The binder covers a mostly helical surface of the Crooked neck protein from Pentapetalae, where a hydrophobic patch lies beside several glutamates. It is a 120-residue nanobody, numbered sequentially rather than by an antibody scheme.

Target sequence: MGSSCYSLPRVDQLWYKYIHMEEMLGNVAGARYIFWRWMTWMPDQHGWLSYIKFELRYNEIDKARAIFKRFVQCHPKVSAWIRFAKFEMENGEIERGRNCYERAVEKLADDEDAKRLLVVFPEFEDKFKDGQAKEV

Starting binder: EVQLAESGGGLVEPGGSLRLSCAASGRIENIRSSGWGRQAPGKQRELVATITRSGKTLYVDSVKGRFTISRDNAKNTVYLQMNSLKPEDTAVYYCNARYRTDGSKRKYSWGQGTQVTVSS

Backbone model:
């Protein structure tokens, strides 16, 4: 992989295959390094989500959060912010999830899809009842 | 503890107007964001409007153009101006706020609610 900045579907498959091979060999640190390298090539949102899912598979919540922060900067869409908020809510970080919604409204208030934030947020609040970190 | 107190609800005919107020009391360093939700009988609470710390606003389609959220930071008060009211707007209206207390963590609270009834 030279200095190329282009991310093509066929190139993405090579990244996936390489990561998968390292993971099958038990080299989790190697797989993580390859994901980190891949993200510097500005992949689409599916690449970012694969990296997040990888870290969650190994229970690396703080690493997954750091990746989400980069993800919403690189792909500033309402859907990305909703995924980030859902991640925080599901991990018991209710206040962090609320912060995601606040920031999403700040950044995306003019977006045609922004009203989805008002619909989704009460659904998450009801699930966690008064914003406490309790199972429903 | 911080308390949010709504006022300004009541009975109004279709096409009428109401202005809801939500005053925050207690030890508050600052309010970050606030909003209004409503709950009609037998329905889940829905957010209808929000205002961010920077003053950006967002509305659901059912109220956009009819409702206006605003705030007065000096009074720690949030308002909802409701114009062209329809029977479908009948609900208990609750304010919410995200705020910071005495150097402590951020909190998120709902008020007790104020009834708005739109009927002919």
């Amino acid at each position: 992989m030279g200095s190329s900045c282009y991310s093509l579907p066929r190139v993405d498959q090579l990244w996936y295959k390489y990561i998968h091979m390292e993971e099958m060999l038990g080299n989790v640190a190697g797989a993580r390094y390859i994901f980190w390298r891949w993200m510097t090539w500005m992949p689409d949102q599916h690449g970012w989500l694969s990296y997040i899912k990888f870290e969650l598979r190994y229970n690396e919540i703080d690493k997954a959060r750091a990746i989400f922060k980069r993800f919403v900067q690189c792909h500033p869409k309402v859907s990305a912010w909703i995924r980030f908020a859902k991640f925080e809510m599901e991990n018991g970080e209710i206040e962090r999830g609320r912060n995601c919604y606040e920031r999403a409204v700040e950044k995306l208030a003019d977006d045609e899809d922004a009203k989805r934030l008002l619909v989704v947020f009460p659904e998450f609040e009801d699930k966690f009842k008064d914003g406490q970190a309790k199972e429903v | 503890e911080v308390q949010l107190a709504e006022s300004g609800g009541g009975l109004v005919e279709p096409g009428g107007s109401l202005r809801l107020s939500c005053a925050a009391s207690g030890r508050i360093e600052n309010i970050r964001s606030s909003g209004w939700g409503r709950q009609a009988p037998g329905k889940q609470r829905e957010l209808v409007a929000t205002i961010t710390r920077s003053g950006k606003t967002l509305y659901v389609d059912s109220v956009k153009g009819r409702f206006t959220i605003s705030r007065d930071n000096a009074k720690n008060t949030v308002y909802l101006q409701m114009n062209s009211l329809k029977p479908e707007d009948t609900a208990v209206y609750y304010c919410n706020a995200r705020y910071r207390t005495d150097g402590s963590k951020r909190k998120y609270s709902w008020g007790q609610g104020t009834q708005v009834t739109v009927s002919s």

All structures and outcomes here are computed, and none has been checked by experiment. Each trial mutates the baseline, the best design so far, and is compared with it.

Trial 1 is T50D+R98Y+Y108A. In CDR2, T50 rests against the target's L118. In CDR3, the binder's R98 grazes the target's R98 and E102, while Y108 lies against target F121 and E125. In silico, these mutations should lower affinity sharply. No reliable pose emerges. A charge beside a leucine and the loss of an aromatic ring are both plausible causes, but their effects cannot be separated.

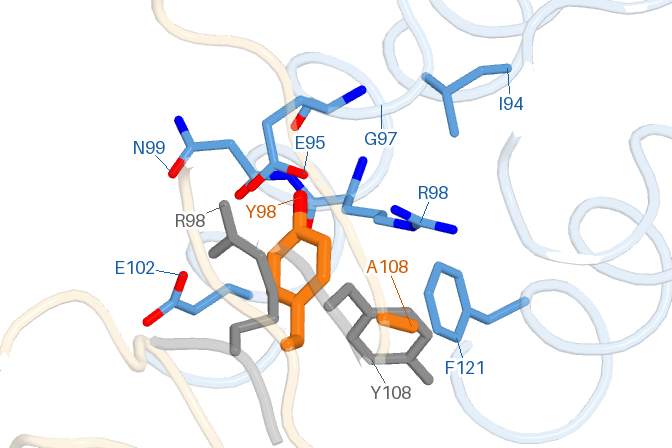
R98Y and Y108A, overlaid on the baseline pose near target R98, E102 and F121, with old side chains gray, new ones orange and target residues blue. The close-ups each come from a single predicted structure, whose polar contacts are dashed; a bond that most other predictions lack is treated as absent in the text.

Trial 2 is K56Y+L58V+R106E. In CDR2, K56 hydrogen-bonds to the backbone of target E106 and touches A109, and L58 meets target A114 and L118. R106, in CDR3, brushes target E95 and N99. On a quick computational pass, the combination seems to hurt binding badly. The complex cannot be modelled with confidence. Replacing two positive side chains, one with a glutamate, may suit this acidic surface poorly.

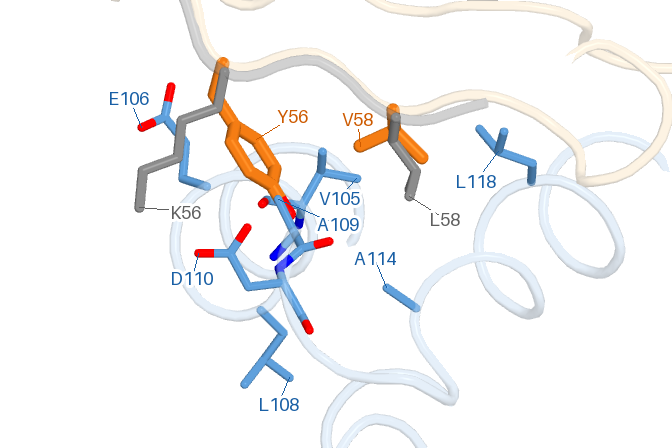
K56Y and L58V, overlaid on the baseline pose near target E106, A109, A114 and L118.

Trial 3 is T52L+L58Y+R98Y. T52, in CDR2, touches target V105 and hydrogen-bonds to E106. Binder L58 sits on the hydrophobic patch, and binder R98 makes only glancing contact. The predicted verdict is a severely impaired binder. Its placement is uncertain. Leucine cannot keep the threonine's hydrogen bond and the tyrosines may crowd the interface, though no single cause is isolated.

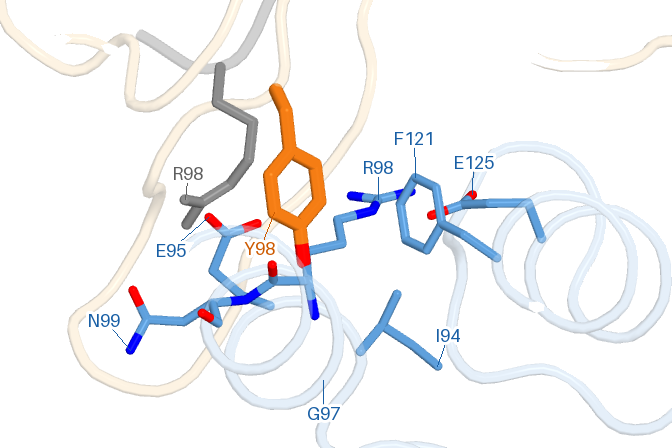
R98Y, overlaid on the baseline pose near target E95, R98 and F121.

Trial 4 is R32T+K56L+L58G. R32, in CDR1, forms a salt bridge with target E102, while K56 and L58 reach target E106, A109, A114 and L118. With these mutations in place, predicted binding falls steeply. No dependable pose is found, perhaps because a salt bridge, a hydrogen-bond donor and a hydrophobic side chain all go at once.

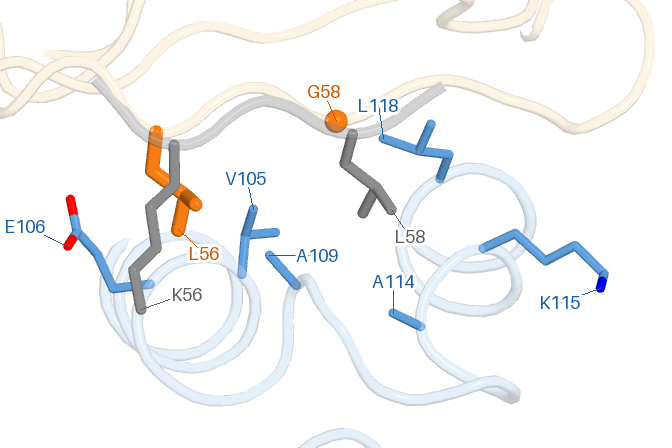
K56L and L58G, overlaid on the baseline pose near target E106, A109 and L118.

Trial 5 is Y108D alone, at the tyrosine lying against target F121 and E125. In silico, it should reduce affinity greatly. The binder has no convincing position on the target. Aspartate probably costs twice, removing a ring from beside the phenylalanine and bringing negative charge toward the glutamate.

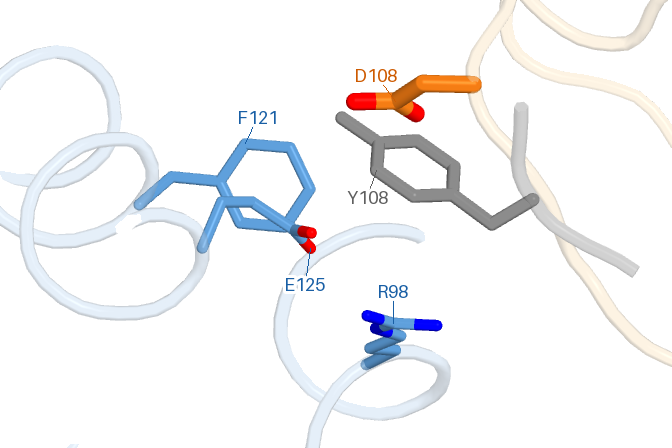
Y108D with target R98, F121 and E125.

Trial 6 is L58I, at the leucine touching target A114 and L118. A quick look at the model suggests that it helps binding, and it becomes the baseline. Isoleucine keeps both contacts and adds target V105 and A109. Elsewhere, binder R106 gains a salt bridge to target E95. Isoleucine is the same size as leucine but branches closer to the backbone, a shape that seems to fit this patch better.

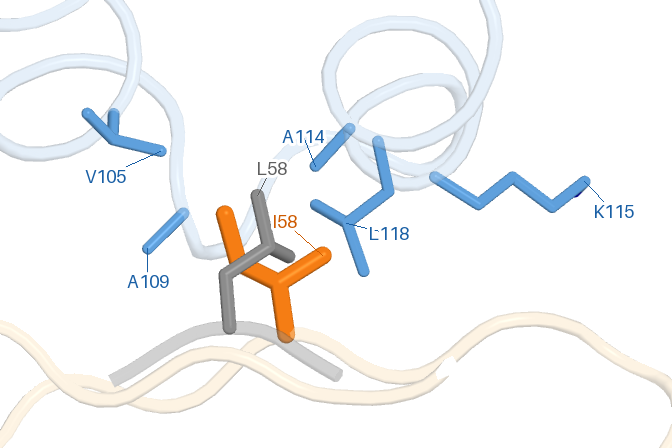
L58I with target V105, A109, A114 and L118.

Trial 7 is S109W, at a CDR3 serine that only skims target Q132. The computed verdict is an impaired binder. Tryptophan reaches target K134, and binder R53 gains a backbone hydrogen bond with target E106. However, binder R98 loses its contact with target Y101, and binder R106 its salt bridge to target E95. The bulky ring may shift CDR3, trading central contacts for a peripheral one.

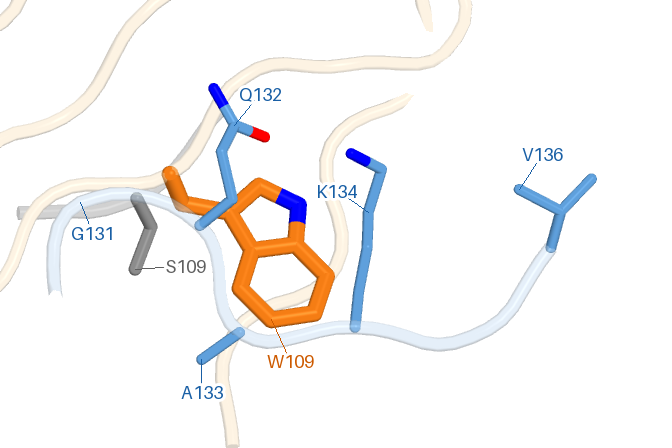
S109W with target Q132, A133 and K134.

Trial 8 is R106N. In the current baseline, this arginine forms salt bridges with target E95 and E102, a hydrogen bond to N99, and backbone hydrogen bonds with E95 and R98. With asparagine in place, modelled binding drops sharply. Only the backbone bond with target E95 survives. Binder Y108 gains contact with target F121, but binder R98 loses a salt bridge to target E125. Asparagine is probably too short for this network, and it lacks the charge.

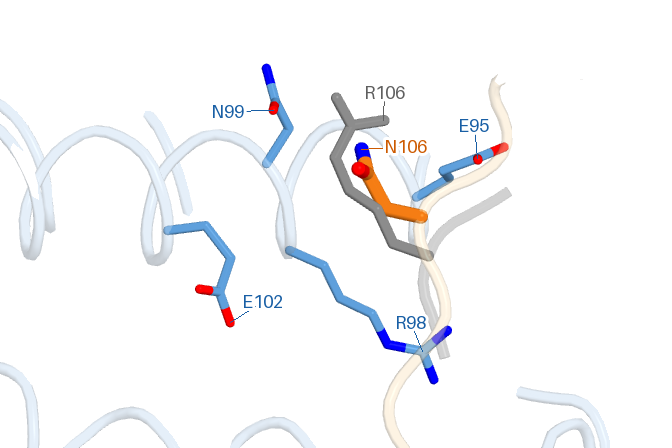
R106N with target E95, R98, N99 and E102.

Trial 9 is I58M, at the isoleucine nestled among target V105, A109, A114 and L118. In silico, it should weaken affinity greatly. No trustworthy pose results. Methionine is also hydrophobic, so its longer, more flexible shape may be the drawback, although that hardly explains so large an effect.

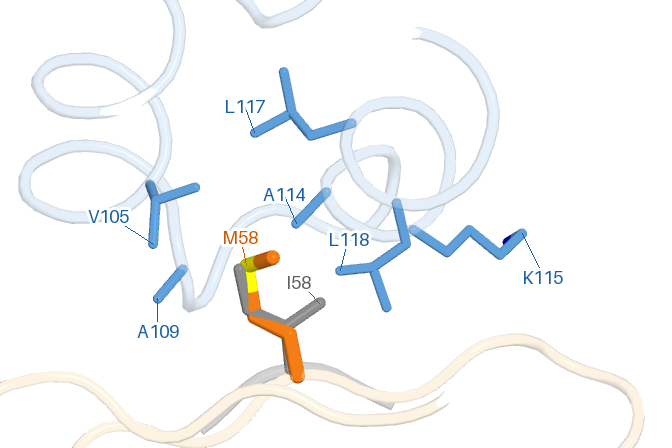
I58M with target V105, A109, A114 and L118.

Trial 10 is S33L+T57S+R98M. S33, in CDR1, has no steady contact, and T57, in CDR2, grazes target A109. Binder R98 touches target Y101 and forms a salt bridge with E125. At a glance, the prediction is that the set helps binding, and all three mutations enter the baseline. L33 now meets target Y101, E102 and V105, while S57 still only grazes A109. M98 gives up the salt bridge but lies against target R98, Y101 and F121, and binder Y108 also gains contact with F121. Wider hydrophobic coverage is the likely benefit, though no one mutation can take the credit.

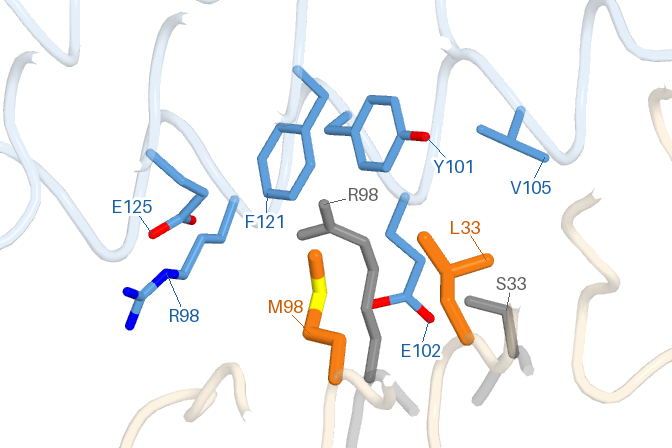
R98M and S33L with target R98, Y101, V105 and F121.

Trial 11 is R32Y+S54T+I58T. R32 pairs with target E102, S54 in CDR2 hydrogen-bonds to target E106, and I58 covers the hydrophobic patch. The modelled verdict is a much poorer binder. Its pose is unresolved. Threonine keeps isoleucine's branching but is smaller and polar, and tyrosine cannot form a salt bridge, so either could contribute.

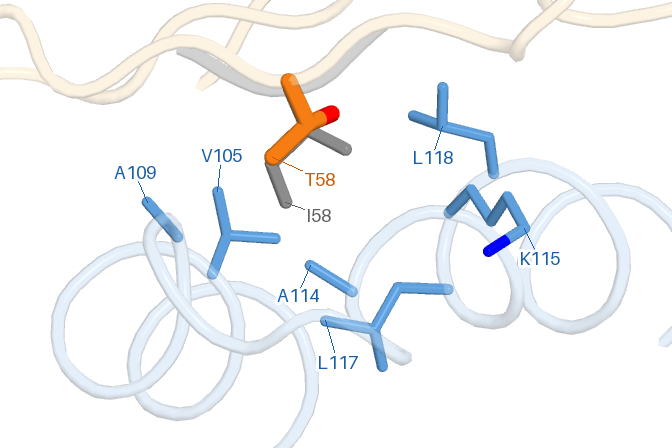
I58T, overlaid on the baseline pose near target V105, A109, A114 and L118.

Trial 12 is S57E, at the serine brushing target A109. With glutamate in place, predicted binding falls, and serine stays. The new side chain has no steady target contact. The contacts explain little here, though extra negative charge may be unwelcome near an acidic surface.

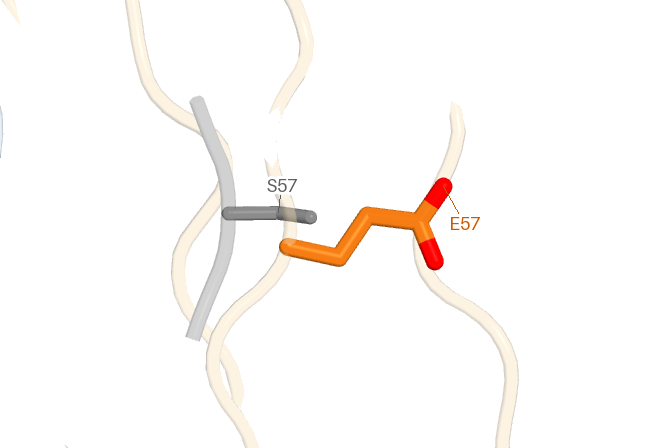
S57E, with no target residue close enough to draw.

Trial 13 is D102T, at a CDR3 aspartate with no lasting target contact. In silico, it should leave affinity about the same, and the baseline is kept. Threonine makes no lasting contact either, which probably explains the indifference.

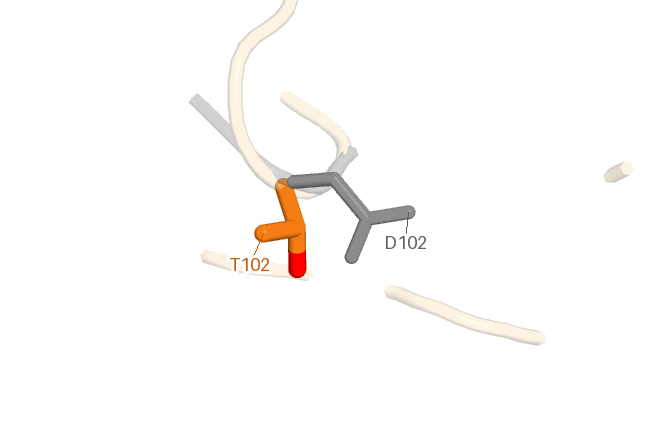
D102T, with no target residue near enough to show.

Trial 14 is I58M+R106Y+K107Y. I58 sits on the hydrophobic patch, R106 bridges target E95 and E102, and K107 in CDR3 skims target R98. On a quick pass through the prediction, the set seems to hurt binding. M58 keeps the isoleucine's contacts and adds target L117, so methionine can be accommodated in this setting. Y106 hydrogen-bonds to target N99, E102 and, through a backbone bond, R98, but both salt bridges are gone. Y107 still only skims target R98. Binder L33 also loses contact with target E102, and binder K56 with target A109. The missing charge pairs may matter, but the mutations share the result.

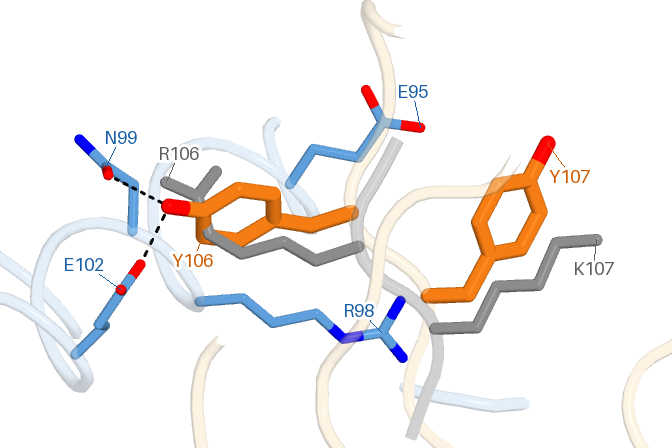
R106Y and K107Y with target E95, R98, N99 and E102.

Trial 15 is T52V+S54F+I58T. T52 and S54 both hydrogen-bond to target E106, with T52 also touching V105, and I58 fills the neighbouring patch. The predicted verdict is a heavily impaired binder. No credible pose is obtained. The set removes both hydroxyls facing the glutamate and puts one on the hydrophobic patch, likely a mismatch in both places.

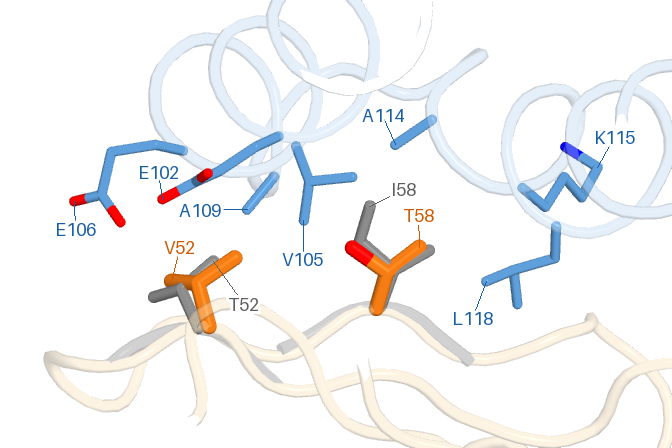
I58T and T52V, overlaid on the baseline pose near target V105, E106 and L118.

The best design is the baseline from trial 10, carrying S33L+T57S+L58I+R98M. Its interface is modelled with confidence, and it is predicted to bind far better than the start.

Final binder: EVQLAESGGGLVEPGGSLRLSCAASGRIENIRLSGWGRQAPGKQRELVATITRSGKSIYVDSVKGRFTISRDNAKNTVYLQMNSLKPEDTAVYYCNAMYRTDGSKRKYSWGQGTQVTVSS

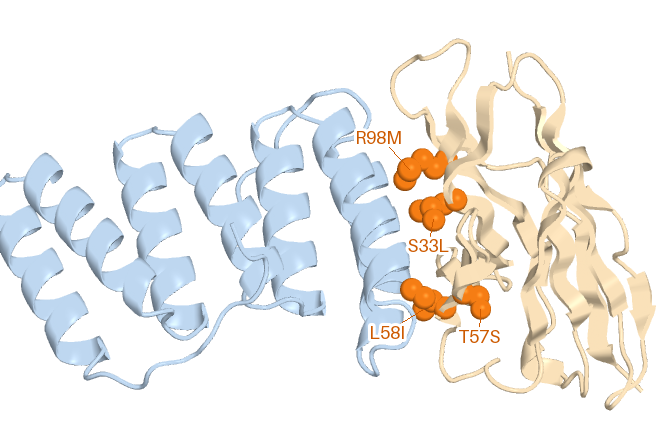
The final complex, with the target pale blue, the binder pale orange and side chains that differ from the start as orange spheres.

Against this target, the predictions favor well-fitted hydrophobic side chains with polar partners around them. Isoleucine is the preferred residue of those tried at binder position 58, covering target V105, A109, A114 and L118. Binder L33 and M98, introduced together, extend that coverage to target Y101 and F121, and position 108 favors its tyrosine beside target F121 and E125. Framework residues L47 and V60 also meet target L118, and D61 pairs with target K115, though none was varied.

The target's glutamates appear to want positive charges and hydrogen-bond donors. Arginine at binder position 106, facing target E95 and E102, has the clearest support. The model also pairs binder R100 with target E95, binder R32 with target E102, and the hydroxyls of binder T52 and S54 with target E106, but none of these was tested alone. The predictions argue against acidic residues at binder positions 57 and 108, tryptophan at 109, and trading away the charge at 106 or the compact hydrophobic shape at 58.